The surface that this nanobody covered ran from a helix rich in charged side chains, across neighbouring strands bearing aromatic rings, to the loops at their edges. It belonged to a GIY-YIG domain-containing protein from Roseivirga, and the sequence used may be just one domain. Every structure and every effect on binding described here came from computation, not measurement.

Target sequence: MHCVYILYSPSVNRYYVGETAFVSGRLEQHNTGFYKNASTKSASDWELFLEIECIDRSQALKVERFIKQQKSRKFIERLRSEPKIIEDILLRFS

Starting nanobody: QVQLQESGGGLVQAGGSLRLSCAASERTDSLQAMGWFRQAPGREREFLAQIRLLFGFKYYAESVKDRTTISRDNAKNTVYLEMNNLNADDTGIYFCAASDDDDDDDDEETWYWGQGTQVTVSS

Structure prediction before any mutation:
């Protein structure tokens, strides 16, 4: 099982999109600055905004890329509020 | 760009409550968030609370979440900060902040700032 995860930092007003097999461990690493070259190093108040369960890593990478390509805070917020959109994205990249 | 007008600052007794308001000066169909930061003397500006305007998601700094409430009125362009059980560490300048950019690009500035309002907590 693989997940696309979206983090949000309210202090710097940024979303981060990634993929992993272990979301909880990854969130802690972002908040402690473990990934020094990641865009998340600018803040320490990252929260899990959304987790999307994918069938495998291949689907997770495609979903991650699609979400990143929208470059829209409103789109990301809509994903959490309108779960049908997530279902359609998963079917598209199934 | 958007101008922000804070009100409600001043002198407050320890143990008392703070109620601030912030109005955005422009029609703000493009505004996405409004929130509050503060700056104590000699310290960096600290995030307190934020509300996302499209769906109403609220965020609070861990250090104040148990005694702080952010809200907005039905006009959608005014937000309020309430903070209870104040102490001397809450003294500082409180800034309203807003964001109007949907593009989540790492290269761009994300907050517009108000002028700030002084809050002083006396014992």
């Amino acid at each position: 099982m693989h997940c696309v995860y979206i983090l949000y930092s309210p202090s710097v007003n940024r979303y981060y999109v990634g993929e992993t097999a272990f979301v909880s461990g990854r969130l802690e690493q972002h908040n402690t600055g473990f990934y020094k070259n990641a865009s998340t190093k600018s803040a320490s108040d990252w929260e899990l905004f959304l987790e999307i369960e994918c069938i495998d890593r291949s689907q997770a990478l495609k979903v991650e890329r699609f979400i990143k390509q929208q470059k829209s805070r409103k789109f990301i917020e809509r994903l959490r509020s309108e779960p049908k959109i997530i279902e359609d994205i998963l079917l598209r990249f199934s | 760009q958007v101008q922000l007008q804070e009100s409600g600052g001043g002198l407050v007794q320890a143990g008392g409550s703070l109620r601030l308001s912030c109005a955005a000066s422009e029609r703000t169909d493009s505004l996405q968030a409004m929130g509050w930061f503060r700056q104590a003397p000699g310290r960096e500006r600290e995030f307190l609370a934020q509300i996302r305007l499209l769906f109403g998601f609220k965020y609070y700094a861990e250090s104040v979440k148990d005694r702080t409430t952010i809200s907005r009125d039905n006009a959608k362009n005014t937000v309020y900060l309430e903070m209870n059980n104040l102490n001397a560490d809450d003294t500082g300048i409180y800034f309203c902040a807003a964001s109007d950019d949907d593009d989540d690009d790492d290269d761009e500035e994300t907050w517009y700032w108000g002028q700030g309002t002084q809050v002083t907590v006396s014992s």

Residues are numbered sequentially along each chain, not by an antibody scheme. At the start, the binder's CDR2 lay against the target's helix around E77 and reached over to Y8 and P10. Its acidic CDR3 faced the target's R14, R73 and K74. Each candidate carried one swap in the binder and was compared with the incumbent, the best design up to that point.

The first candidate was S99W, in CDR3, where the serine hydrogen-bonded to the target's N13. Predicted binding was greatly reduced, and no reliable bound arrangement emerged. Tryptophan was probably too bulky for a spot where a small hydroxyl had reached its partner.

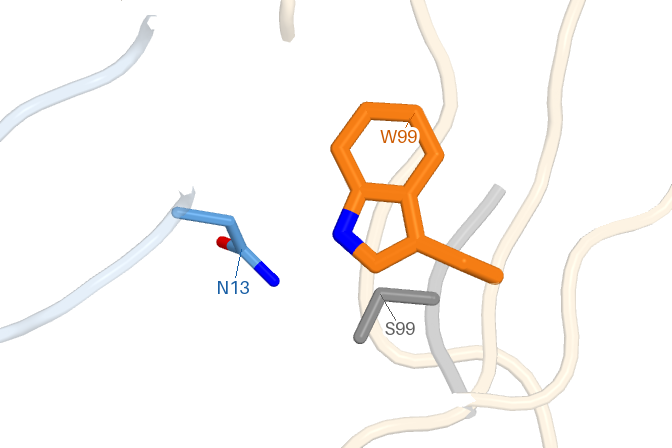
The S99W swap beside the target's N13, with the old side chain gray, the new one orange and target residues blue, as in all the close-ups. These views use one predicted model apiece and draw its polar contacts as dashes; some don't hold up in repeat predictions, and the text doesn't count them.

Next came F57W in CDR2. The phenylalanine rested against the target's F49, E77 and R80. This swap improved predicted binding and became the incumbent. Tryptophan kept the same three neighbours, while the binder's R52 stopped packing against E77. The larger ring plausibly covered more of the patch formed by F49 and the carbon stems of the two charged residues.

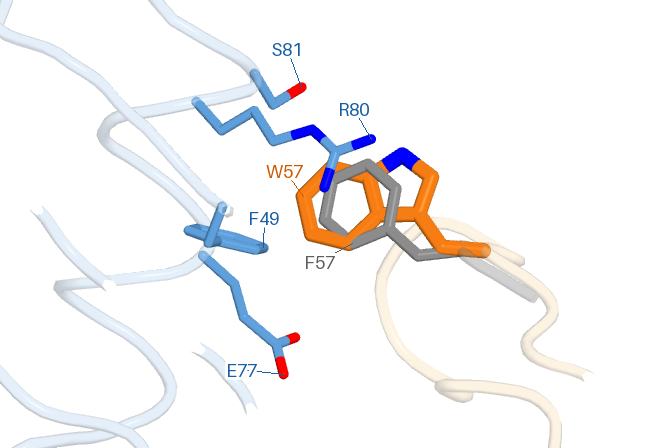
F57W with the target's F49, E77, R80 and S81.

Y59F removed the hydroxyl from a CDR2 tyrosine that lay against the target's Y8 and P10. Predicted binding was sharply reduced, and the candidate could not be placed on the target with confidence. The contacts did not explain this, since the hydroxyl had no evident hydrogen-bond partner.

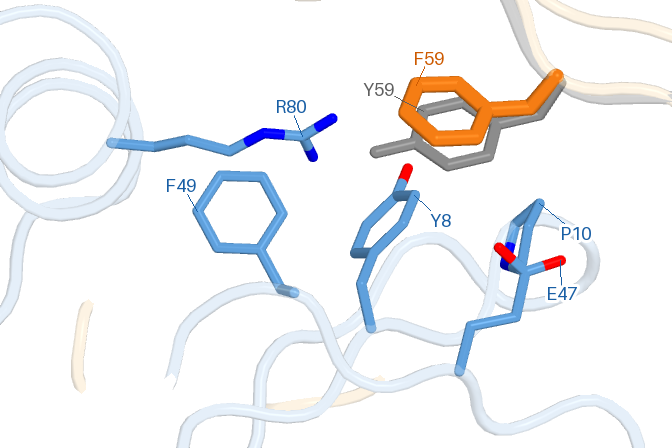
Y59F laid onto the earlier design's pose, with the target's Y8, P10, E47, F49 and R80.

In CDR3, D101W replaced an aspartate that formed a salt bridge with the target's K74. Predicted binding was essentially unchanged, so the incumbent stayed. The tryptophan spread over R73, K74 and E77, and new hydrogen bonds linked the binder's Q32 to N13 and its Y59 to R80. These gains may have just offset the lost charge pair.

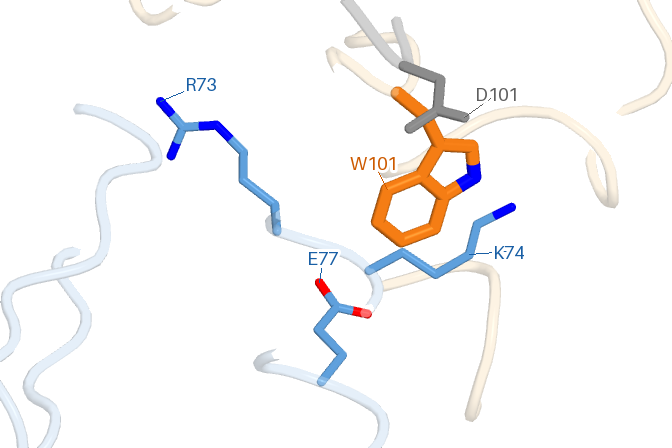
D101W with the target's R73, K74 and E77.

F55Y added a hydroxyl to the CDR2 ring that sat on the target's helix at E77, R78 and S81. Predicted binding was improved, and F57W/F55Y took over as the incumbent.

The tyrosine touched the same residues, but contacts shifted elsewhere. The binder's D102 gained a hydrogen bond and packing with S72, D101 traded its K74 salt bridge for a backbone hydrogen bond to R73, and Q32 left R73. A polar rim on the ring may have suited this charged surface, or the benefit may have come from CDR3 settling differently.

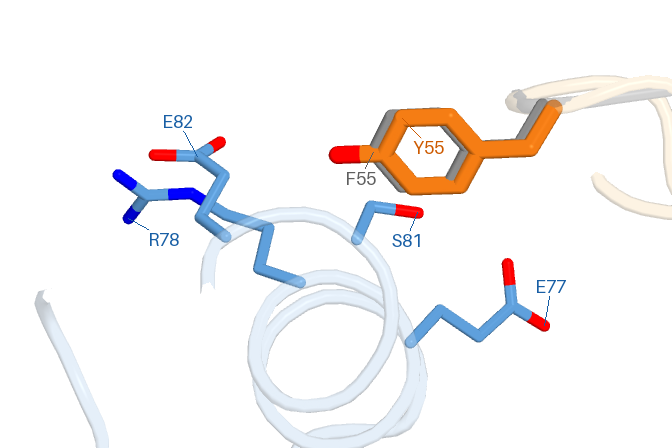
F55Y with the target's E77, R78, S81 and E82.

Over in CDR1, Q32L put leucine in place of a glutamine that leaned on the target's K74. It left predicted binding about level. Leucine only grazed R73 and K74. The backbone hydrogen bond to R73 passed from the binder's D101 to D100, while D102 lost its bond to S72 and R52 its packing on Y8. The glutamine's contact seemed to count for little.

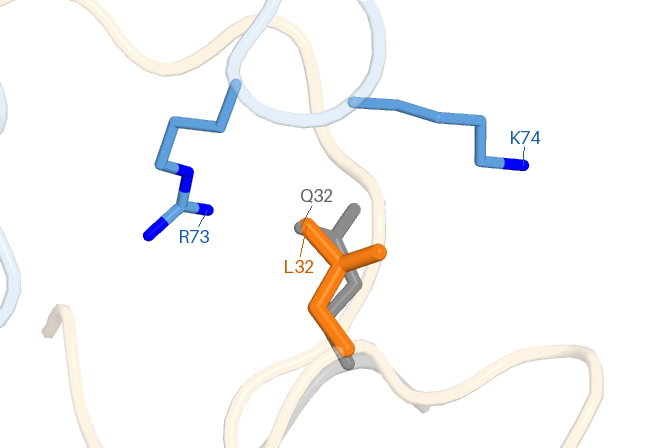
Q32L with the target's R73 and K74.

D104E lengthened a CDR3 acid that packed and formed a salt bridge with the target's R73, and whose backbone hydrogen-bonded to that of K71. Predicted binding was much the same. Glutamate kept the salt bridge, packed against Y15, K71 and R73, and bonded to the backbone of Y15 instead of K71. The binder's E108 also gained a backbone hydrogen bond to R14. Apparently either acid could serve R73, and the extra contacts added little.

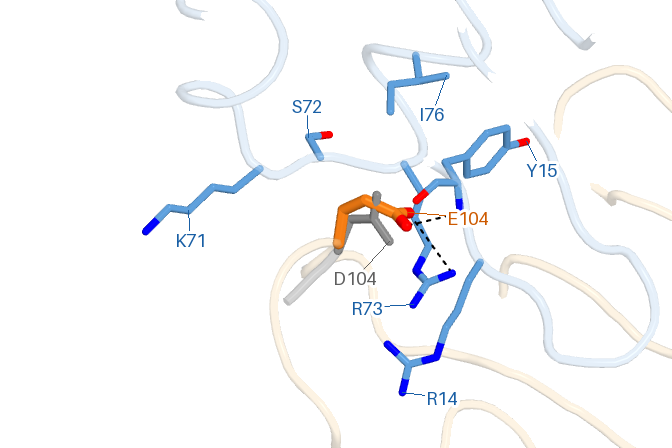
D104E with the target's R14, Y15, K71, S72, R73 and I76.

T110S took a methyl group from a CDR3 threonine that only brushed the target's R73. Predicted binding was heavily reduced. Serine made no lasting contact with the target, and the binder's D102 lost its backbone-to-backbone hydrogen bond with R73. So large an effect from so marginal a contact suggested that threonine helped hold the loop in shape.

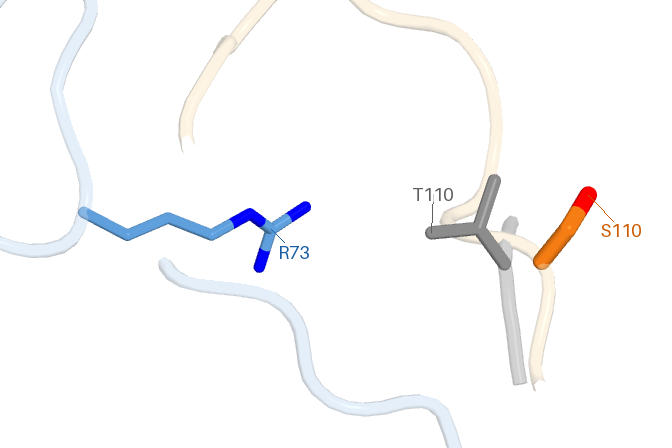
T110S with the target's R73.

With W57I, a branched aliphatic side chain replaced the tryptophan lying on the target's F49, E77 and R80. The result was a large reduction in predicted binding, with no trustworthy model of the complex. Isoleucine is hydrophobic too, but it presumably lacked the reach and flat face needed to span those residues.

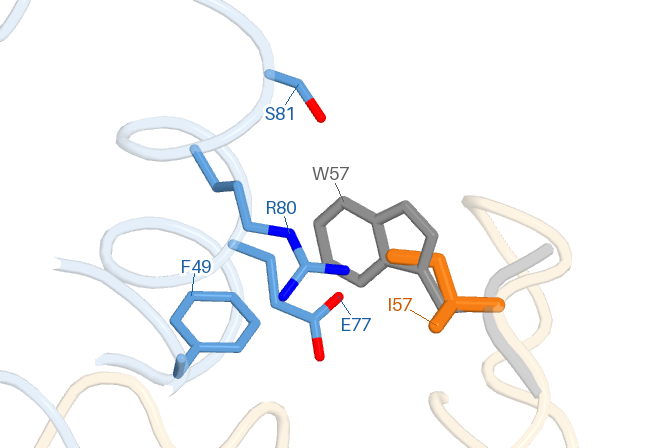
W57I laid onto the earlier design's pose, with the target's F49, E77, R80 and S81.

D102L changed a closely engaged CDR3 residue. The aspartate hydrogen-bonded to the target's S72 and to the backbone of R73 and K74, and packed against S72 and K74. Predicted binding was reduced. Leucine merely skimmed R73, and the binder's R52 and D104 lost their packing on Y8 and R73, respectively. Backbone NH groups at the start of a helix are natural partners for a carboxylate, and a hydrocarbon side chain could not accept their hydrogen bonds.

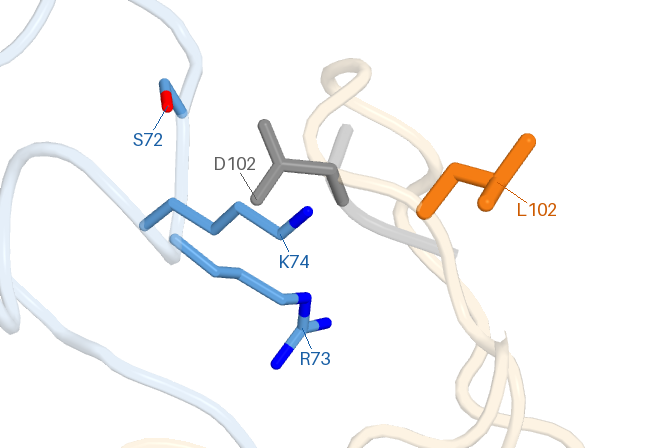
D102L with the target's S72, R73 and K74.

Y55D put a short acid where the tyrosine covered the target's E77, R78 and S81. This reduced predicted binding severely, and no convincing bound position was found. The swap removed the ring and would have brought negative charge near the target's E77 and E82. Either could have outweighed any attraction to R78.

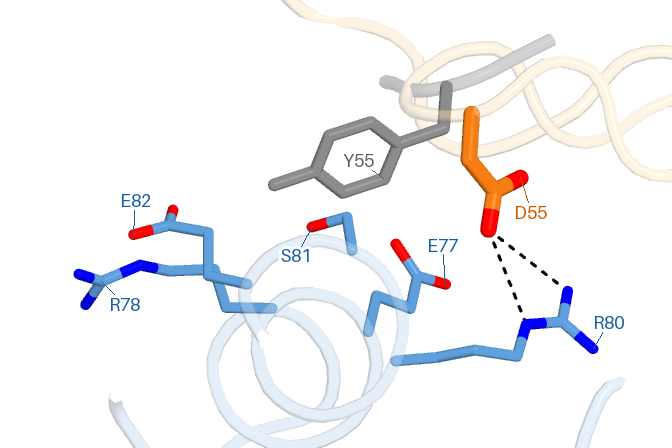
Y55D with the target's E77, R78, R80, S81 and E82.

D103E extended a CDR3 aspartate that made only glancing contact with the target's K71 and R73. Predicted binding was effectively unaltered. The new residue hydrogen-bonded to R73 through its backbone, which suggested that side-chain length mattered little here.

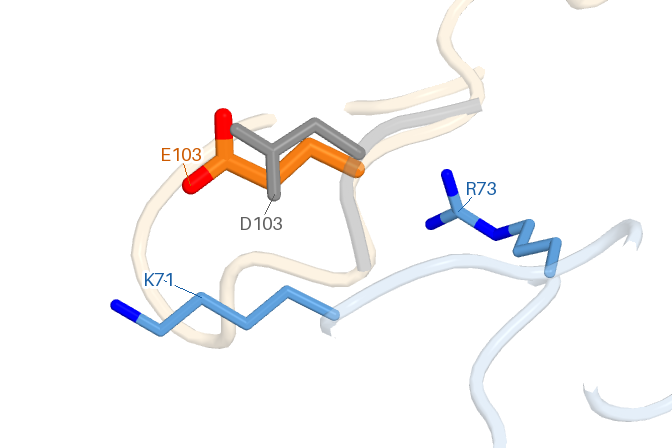
D103E with the target's K71 and R73.

Back in CDR2, L54Y replaced a leucine that scarcely reached the target's E77. Predicted binding came out reduced. The tyrosine found no stable partner on the target, and the binder's Y59 lost contact with E47, although E108 gained a backbone hydrogen bond to R14. The ring may have disturbed CDR2 while adding no packing of its own.

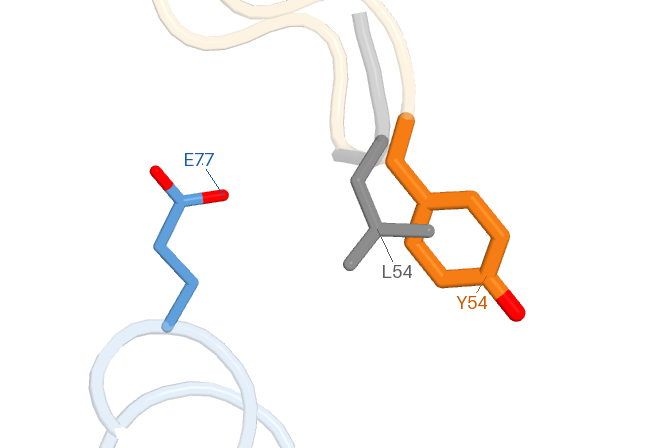
L54Y with the target's E77.

D102N kept the size of the aspartate that gripped the target's S72, R73 and K74, but removed its charge. This candidate showed reduced predicted binding. Asparagine was left with a faint touch on R73. The binder's D101 and D104 each lost a contact with R73, while Q32 gained packing on R73 and D101 on K74. Together with the leucine result, this pointed to a need for the carboxylate itself, with polarity alone falling short.

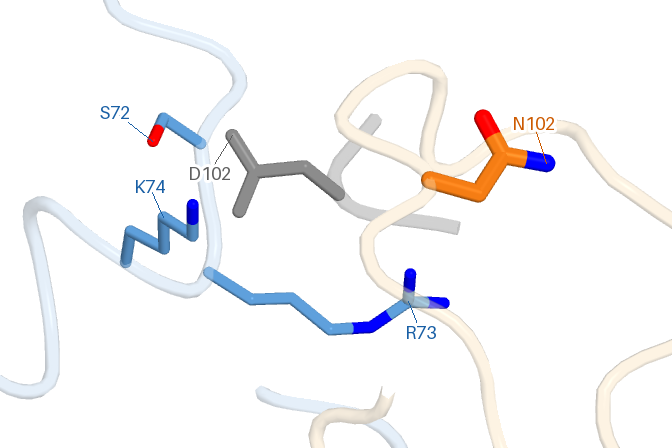
D102N with the target's S72, R73 and K74.

T110I exchanged the hydroxyl-bearing threonine, at the fringe of the target's R73, for a larger nonpolar residue with the same branching. Predicted binding was reduced, though less than with serine. Isoleucine packed against N13, but the binder's D104 lost its packing on R73. The loop may have depended on both the branch and the hydroxyl, and each replacement supplied only one.

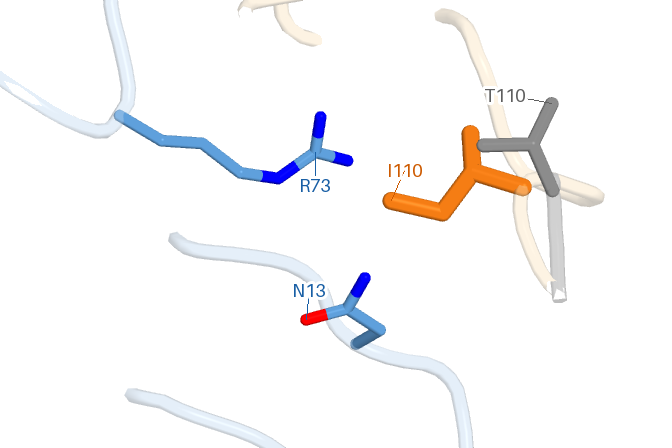
T110I with the target's N13 and R73.

W57F restored the original ring over the target's F49, E77 and R80, in place of the tryptophan that touched all three, with Y55 now present. Going back reduced predicted binding. Phenylalanine kept those neighbours, but the binder's Y59 lost contact with E47. Tryptophan had thus been favored alongside either F55 or Y55, probably for its broader face.

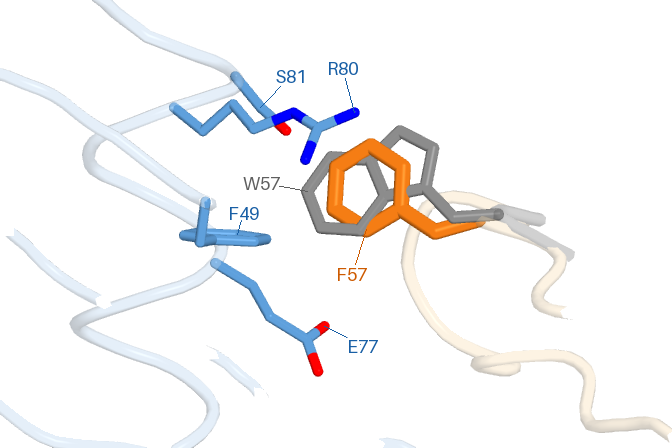
W57F with the target's F49, E77, R80 and S81.

Y59F was then tried on the F57W/F55Y incumbent, where the tyrosine touched the target's Y8, P10 and E47. Predicted binding was about unchanged. Phenylalanine stayed on Y8 and P10 and gave up E47. The same swap had carried a large predicted cost before F55Y, so the hydroxyl's value seemed to depend on the rest of the interface. Perhaps Y55 steadied the complex, though the contacts did not settle this.

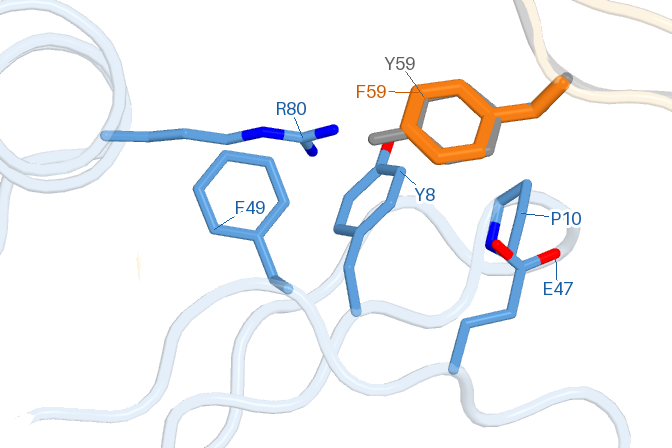
Y59F with the target's Y8, P10, E47, F49 and R80.

The best design overall was F57W/F55Y. Its predicted binding was greatly improved over the start, and its modelled interface was moderately confident.

Final nanobody: QVQLQESGGGLVQAGGSLRLSCAASERTDSLQAMGWFRQAPGREREFLAQIRLLYGWKYYAESVKDRTTISRDNAKNTVYLEMNNLNADDTGIYFCAASDDDDDDDDEETWYWGQGTQVTVSS

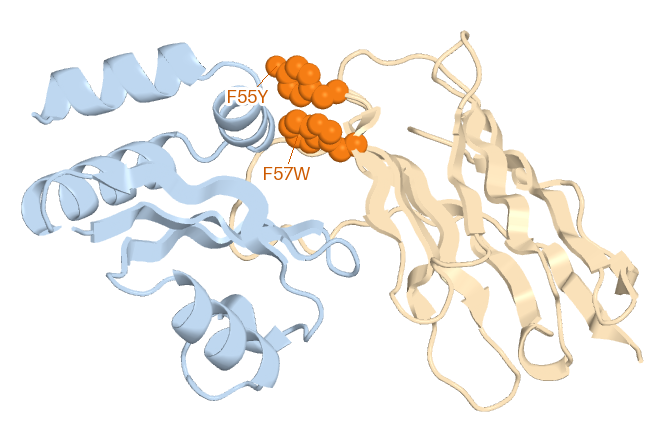
The whole final complex, with the target pale blue, the binder pale orange and the side chains changed from the start as orange spheres.

So what did this target want from a binder? The predictions favored broad aromatic side chains in CDR2: tryptophan at 57 over the target's F49, E77 and R80, and tyrosine at 55 along the helix. A ring at 59 covered Y8 and P10, with tyrosine the safer choice. In CDR3 they favored aspartate at 102 against the start of the helix, a small serine at 99 beside N13, and threonine at 110, probably for loop shape. Either acid at 104 paired with R73.

The binder's F47, Q50, R52, D106 and W111 also formed part of the interface, including salt bridges from R52 to the target's E77 and from D106 to R14, but they were never varied. Binder positions 32, 101 and 103 tolerated the swaps tried, without predicted gain.

The predictions argued against giving up the ring at 55 or 57, removing the charge at 102, putting large rings at 54 or 99, and replacing the threonine at 110. They favored modestly enlarging rings that already lay on the target, while leaving intact the small polar residues that appeared to hold CDR3 in place.